Scientist: A tryptophan on a strand stands out at this site on our target, a pyridoxamine 5'-phosphate oxidase family protein from Nakamurella flavida.

The target sequence is MADDKTGAAKVAELAKDIRIAMLTTMDAEGHHISRPMAQQEVEFDGDLWFFAERTSRKVQHITANSEVGVTLSSNDTWISLEGEAVVVDDLAKKKELWNAFVGAWFTDGPEDPNVVLIKIEAHGAEYWDSPGGRIATVISFVKAKVTGKPYDGGENERVDL

Our three-helix, 86-residue minibinder starts as SSRKELIKEIFKEFKKELKEMLEAEEKLLKEHKEFTKGKRSPSSERIEKLMELNIKTLKENLESMEKQDTSNAEKARKFMYNMFMH

Computed backbone of the complex, before any changes:
């Protein structure tokens, strides 16, 4: 059995120092559209946070179809997440995550109503952890459920959230 | 102003980050192909196609960034802002 806290914690640990993520959304024609996004925070359960403009195409795509993919990579690690994107308009959270990088794009500050957050609520993950540059690993990633037992992750298994 | 200098520095740093990500993706794609050559599956094929999409996207982004005149901070800011709109 996979331990879903262990799987989520492993993903968060691998992702915490990766500053750029590729967010993939689906457009109205069913095409997958990807773009780089600056990662703001990875929560312990593998959730991710990004800033976005309320009227952007990515927010329009997410509003129409909330299922998204996120990939993160570094020299030794490649992570693929599947999840639901939620548009969050929460001033306290925007202030918490605000930094000089974000302020360069959004010059009116966190009170700007055009600035929203996108929260990615991950429900599945695969990752490659290539120690010494040669080994890739796929693990299970499962969040605890009210009735579910933790699953002890194997390297070549996919885990549902 | 100091904001204009910060914007130019952020553009330079973001471009560097994307170059490093592209290099990592290309390395990891090669390693994934090597790791899975005896155990190919629909899942390994899907993952590699996603990695290839990322590589293509990163190359296009970097090509566009190379064309920007970063001596004009407002132009650089608008370019960087629009990267989050598609």
């Amino acid at each position: 059995m996979a331990d879903d806290k262990t799987g989520a914690a492993k993903v968060a640990e691998l992702a915490k120092d990766i500053r750029i993520a590729m967010l993939t959304t689906m457009d109205a024609e069913g095409h997958h559209i990807s773009r780089p996004m600056a990662q703001q925070e990875v929560e312990f359960d593998g959730d991710l946070w990004f800033f976005a403009e309320r009227t952007s195409r990515k927010v329009q795509h997410i509003t129409a179809n909330s299922e998204v993919g996120v990939t993160l990579s570094s020299n030794d690690t490649w992570i693929s997440l599947e999840g639901e994107a939620v548009v969050v308009d929460d001033l306290a959270k925007k202030k918490e995550l605000w930094n000089a990088f974000v302020g360069a794009w959004f010059t009116d500050g966190p009170e700007d109503p055009n600035v929203v957050l996108i929260k990615i609520e991950a429900h599945g993950a695969e990752y490659w952890d290539s120690p010494g540059g040669r080994i890739a690993t796929v693990i299970s990633f499962v969040k605890a459920k009210v009735t579910g037992k933790p699953y002890d992750g194997g390297e070549n298994e996919r885990v549902d959230l | 102003s100091s904001r204009k200098e910060l914007i130019k520095e952020i553009f330079k740093e973001f471009k560097k980050e994307l170059k490093e990500m592209l290099e990592a993706e290309e390395k990891l794609l090669k390693e994934h192909k090597e790791f899975t050559k005896g155990k190919r599956s629909p899942s390994s094929e899907r993952i590699e196609k996603l990695m290839e999409l990322n590589i293509k996207t990163l190359k296009e982004n970097l090509e566009s960034m190379e064309k920007q005149d970063t001596s004009n901070a407002e132009k650089a800011r608008k370019f960087m802002y629009n990267m989050f709109m598609h």

Colleague: That tryptophan, W78, meets the binder's first two helices, while the third lies against target W105. All structures and binding effects we discuss are predictions, not measurements.

Scientist: What happens with the binder edits I to R at position 10, F to Y at 35 and M to Q at 51?

Colleague: Predicted binding is about the same, so the start remains the working design. R10 keeps target W105 but loses F101, Y35 trades target W128 and A136 for G133, and Q51 rests on target W78 as methionine does.

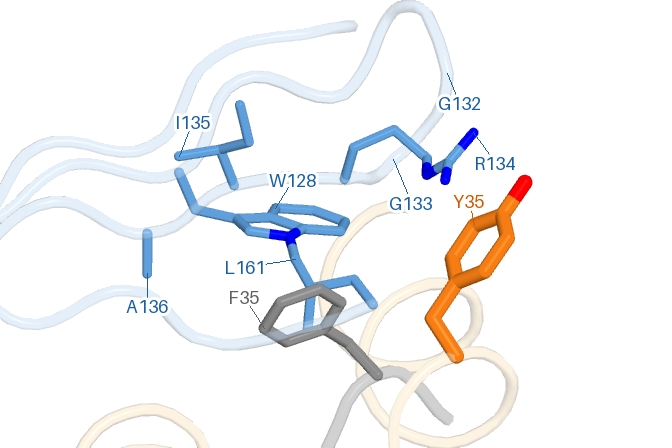
F to Y at 35 near target W128, G133 and A136, with the old side chain gray, the new orange and target residues blue. Each close-up shows one of several predicted models, with close polar atoms joined by dashes; the text goes by what most predictions agree on, which may be fewer bonds.

Scientist: And F to K at 35, with H to Q at 86?

Colleague: The calculation has no real preference, and neither is kept. K35 also leaves target W128 and A136 for G133. The backbone of Q86 gains a hydrogen bond to target K58, while binder K27 loses its salt bridge to target D76.

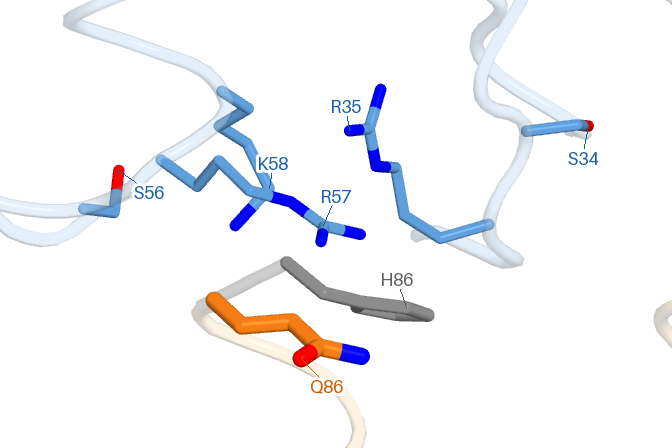
H to Q at 86, beside target S56, R57 and K58.

Scientist: What about L to Y at 18, F to Y at 35 and M to Y at 83?

Colleague: That design is predicted to bind more weakly and is dropped. Y18 retains target P36, Y35 keeps target W128 without A136, and Y83 only grazes the target. These small shifts don't clearly explain the decline.

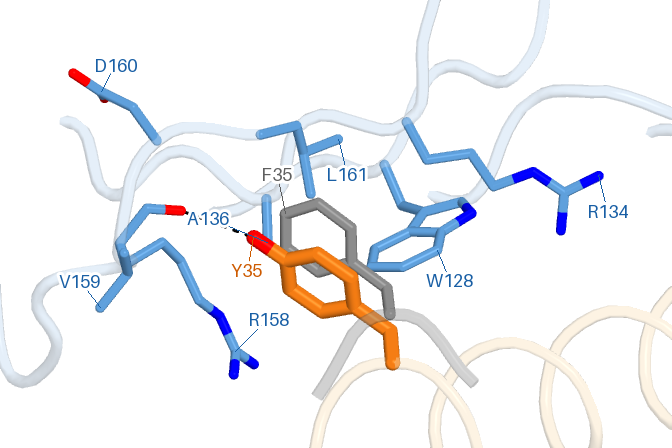
F to Y at 35, with target W128, A136 and L161.

Scientist: Y to L at 81 and M to F at 85, in the third helix?

Colleague: The pair is favored by the calculation and enters the working design. L81 gives up a hydrogen bond to target E53 but preserves the packing. Where M85 hardly reaches the target, F85 nestles against its F51, W105 and F106 and forms a backbone hydrogen bond with its E53. Joining that aromatic cluster plausibly helps, though neither edit is tested alone.

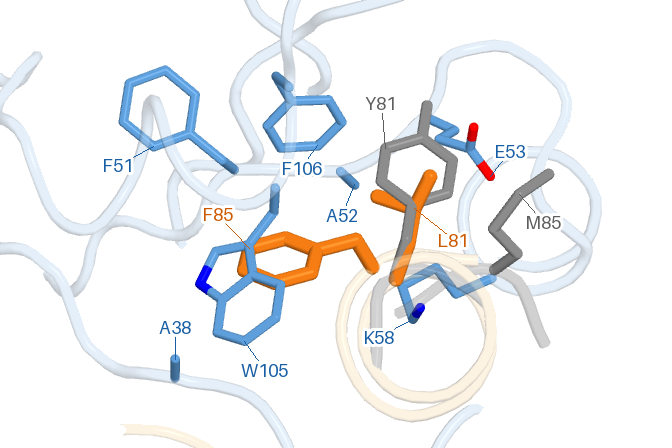
M to F at 85 and Y to L at 81 near target F51, E53 and W105, with the old binder overlaid on the new pose.

Scientist: L to F at 6, I to Y at 47 and M to Y at 83?

Colleague: Predicted binding is far weaker, so all are discarded. F6 adds target A100 to A104, Y47 stays on target W78, and Y83 has no stable contact. Salt bridges to target R19 and D76 disappear, so the bulkier rings may disturb how the binder sits.

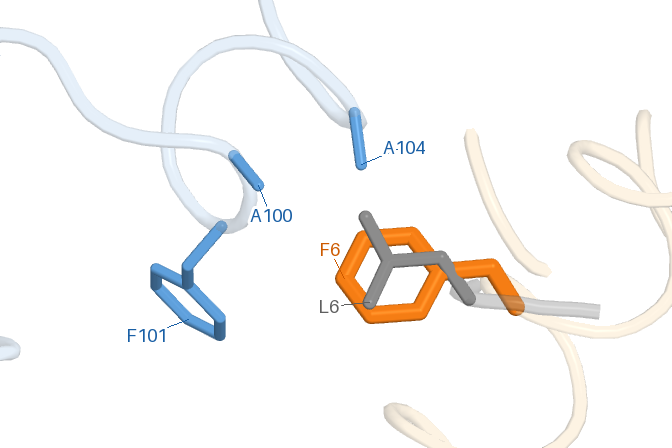
L to F at 6, beside target A100, F101 and A104.

Scientist: How about R to F at 3, L to H at 28 and L to G at 81?

Colleague: This is predicted to bind more tightly and becomes the working design. H28 keeps leucine's contact with target W78 and hydrogen-bonds to the backbone of target S74, suggesting that a polar ring suits this spot. F3 replaces hydrogen bonds with packing on target A104, and G81 surrenders most of leucine's contacts. No single edit can take the credit.

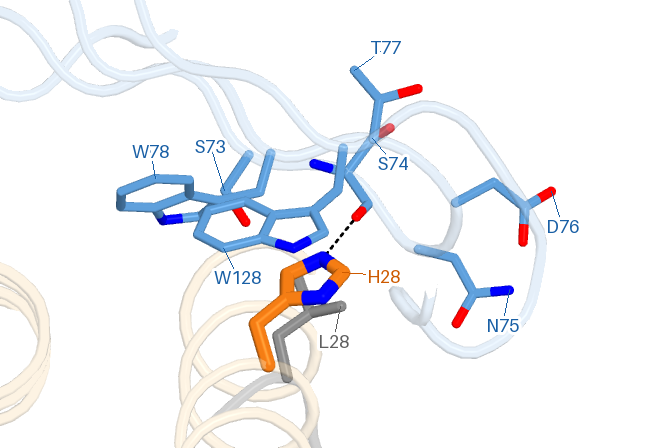
L to H at 28, among target S74, D76, W78 and W128.

Scientist: F to I at 14, E to I at 17 and M to L at 21?

Colleague: Computed binding hardly moves, and the working design stands. I14 retains only target F101 from phenylalanine's broad footprint. I17 swaps a salt bridge with target R19 for contact with target I20, perhaps compensating as I14 and L21 leave that residue.

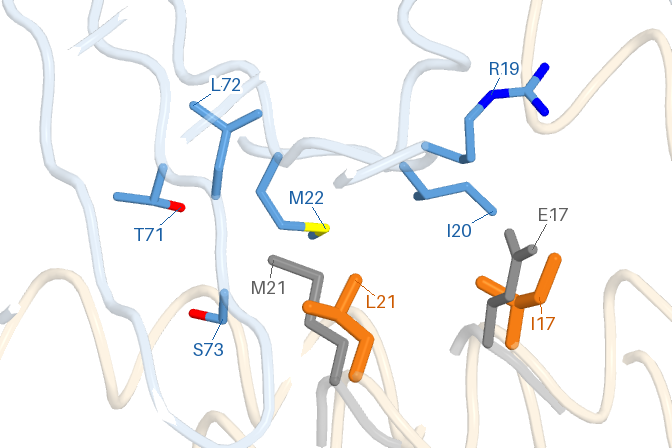
M to L at 21 and E to I at 17, near target R19, I20 and M22.

Scientist: L to M at 6, together with F to I at 84?

Colleague: The calculation rates it about equal, so neither carries forward. Position 6 stays peripheral. I84 loses target I20, P36 and M37 but keeps F101, and a backbone hydrogen bond to target K58 may offset the loss.

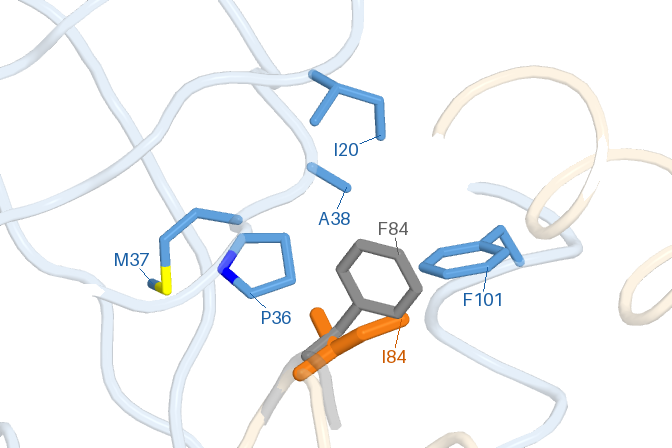
F to I at 84, with target I20, P36, M37 and F101.

Scientist: What of I to L at 10, K to E at 78 and G to Y at 81?

Colleague: Predicted affinity is similar, and the edits are set aside. L10 shifts from target F101 to W105, which E78 no longer touches. Y81 recovers its hydrogen bond to target E53 and its aromatic packing, but binder M80 and F84 lose target F101, possibly cancelling the gain.

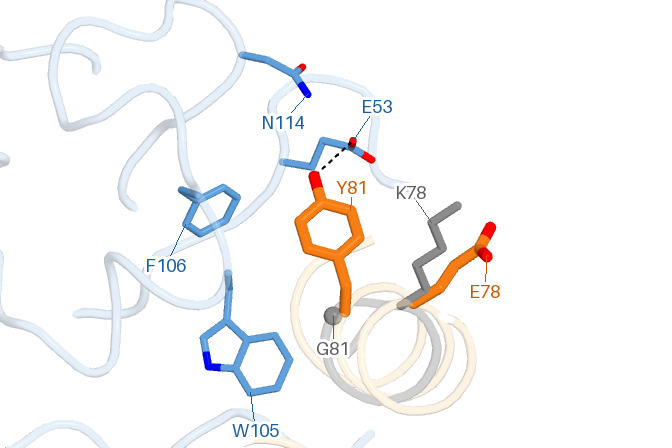
G to Y at 81 and K to E at 78, near target E53, W105 and F106.

Scientist: E to A at 25 and L to F at 50?

Colleague: The calculation disfavors this design, so it is dropped. Alanine cannot make glutamate's hydrogen bonds to target S73 and W78. F50 packs against target T24 and H32, where leucine makes little contact, but binder H32 and M51 lose target W128. The missing hydrogen bonds are a plausible cause, though not an isolated one.

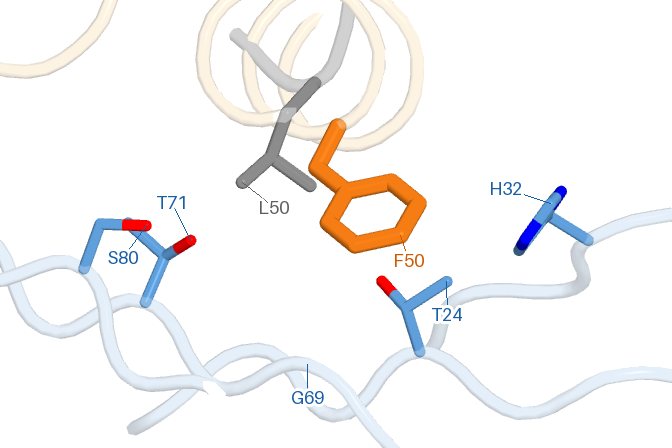
L to F at 50, beside target T24, H32 and T71.

Scientist: L to F at 6, H to V at 32 and S to K at 43?

Colleague: Tighter binding is predicted, and all three join the working design. K43 forms a salt bridge with target E126, where serine has no lasting contact. F6 settles onto target A100, and V32 preserves contact with target W128. The charge pairing may contribute, and F6 is evidently tolerable despite its earlier appearance in a disfavored design.

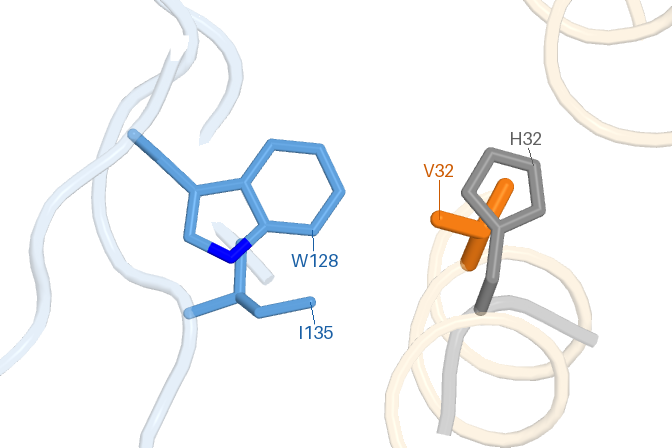
H to V at 32, with target W128 and I135.

Scientist: E to A at 31, plus F to L at 85?

Colleague: Modelled binding is essentially unchanged, so E31 and F85 stay. A31 loses target I135. L85 holds most of the aromatic cluster and the backbone bond to target E53, suggesting that an aliphatic side chain can also serve here.

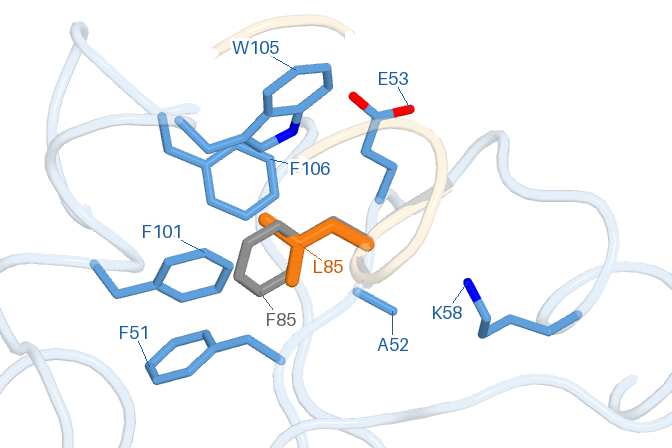
F to L at 85, among target F51, F101, W105 and F106.

Scientist: F to W at 35 and K to R at 78?

Colleague: They are neither favored nor disfavored, and are not kept. W35 adds target W128 to its contact with L161, while R78 loses lysine's contact with target W105.

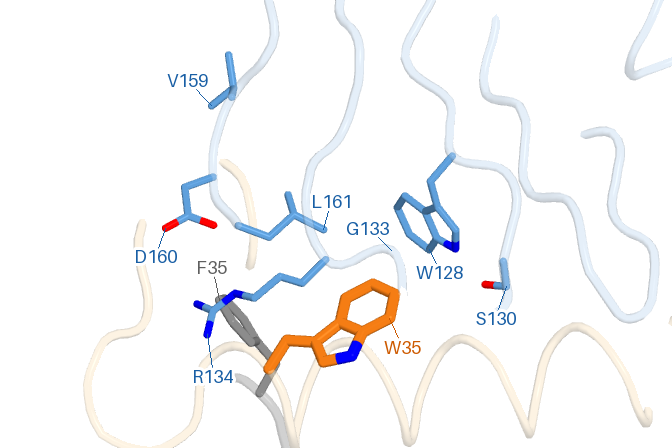
F to W at 35, near target W128 and L161.

Scientist: How about E to R at 25 with F to Q at 84?

Colleague: This design is predicted to bind far more weakly and is discarded. R25 hydrogen-bonds to target T71 and S73 but lacks glutamate's bond to W78. Q84 keeps target M37 and A38 while losing I20, P36 and F101. Either reversing the charge or putting an amide on a nonpolar patch could be costly.

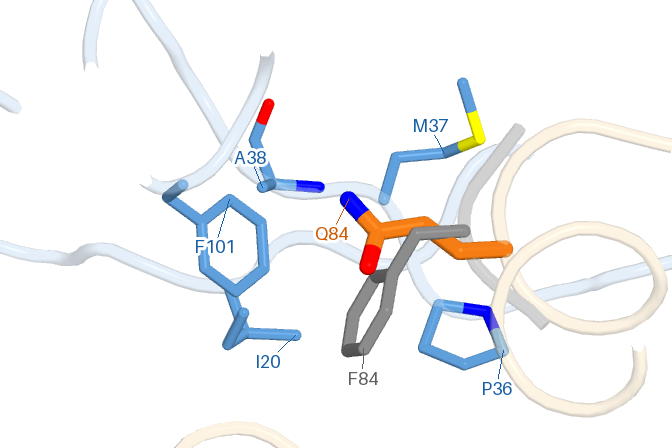
F to Q at 84, with target I20, P36, M37 and F101.

Scientist: M to W at 21, K to S at 27 and V to L at 32?

Colleague: The prediction is roughly level, leaving the working design as it is. W21 keeps methionine's contacts and adds a hydrogen bond to the backbone of target I20. However, S27 loses one to target N75, and L32 only brushes target W128.

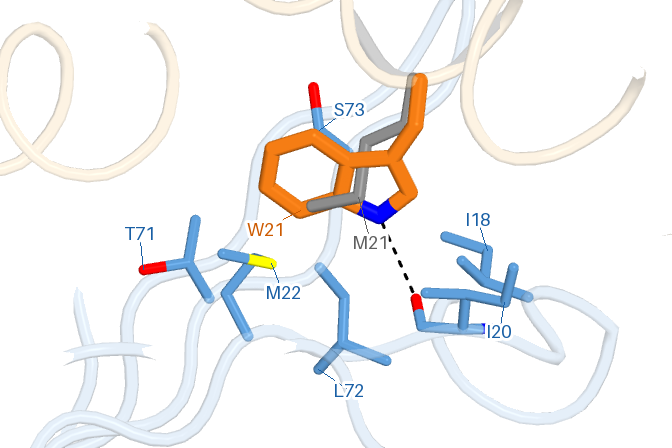
M to W at 21, beside target I20, M22 and S73.

Scientist: L to E at 50, L to V at 58 and K to M at 78?

Colleague: Expected binding changes little, and none is adopted. E50 turns leucine's glancing contacts into hydrogen bonds with target T71 and S80, perhaps only repaying the cost of stripping water from its charge. V58 and M78 maintain the contacts with target M22 and W105, respectively.

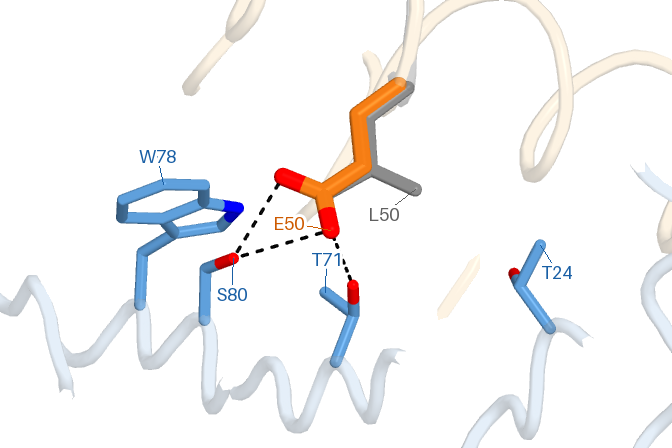
L to E at 50, near target T71, W78 and S80.

Scientist: Which design is best overall?

Colleague: The one carrying F3, F6, H28, V32, K43, G81 and F85, which is predicted to bind far more tightly than the start, with a confidently modelled interface.

Its sequence is SSFKEFIKEIFKEFKKELKEMLEAEEKHLKEVKEFTKGKRSPKSERIEKLMELNIKTLKENLESMEKQDTSNAEKARKFMGNMFFH

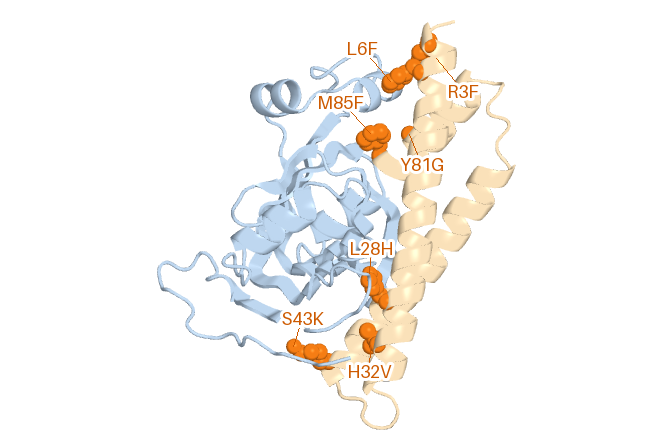
The final complex, with the target pale blue, the binder pale orange and side chains that differ from the start as orange spheres.

Scientist: So what does this target want from a binder?

Colleague: The predictions favor substantial nonpolar side chains at binder positions 84 and 85, the first over target I20, P36 and F101, the second among target F51, W105 and F106. Phenylalanine suits both, with I84 and L85 apparently tolerated. Binder F14 and M21 extend the packing around target I20.

Near target W78, they favor hydrogen-bonding partners, glutamate at 25 and histidine at 28. Complementary charges accompany these: binder E13 and E17 face target R19, and binder K43 and R46 face target E126. Binder positions 35, 78 and 81 appear more permissive.

Because edits come in groups, the cautions are inferences. The predictions argue against replacing E25 with alanine or arginine, putting glutamine at 84, or placing tyrosine at 83, and extra contacts alone are no assurance of tighter predicted binding.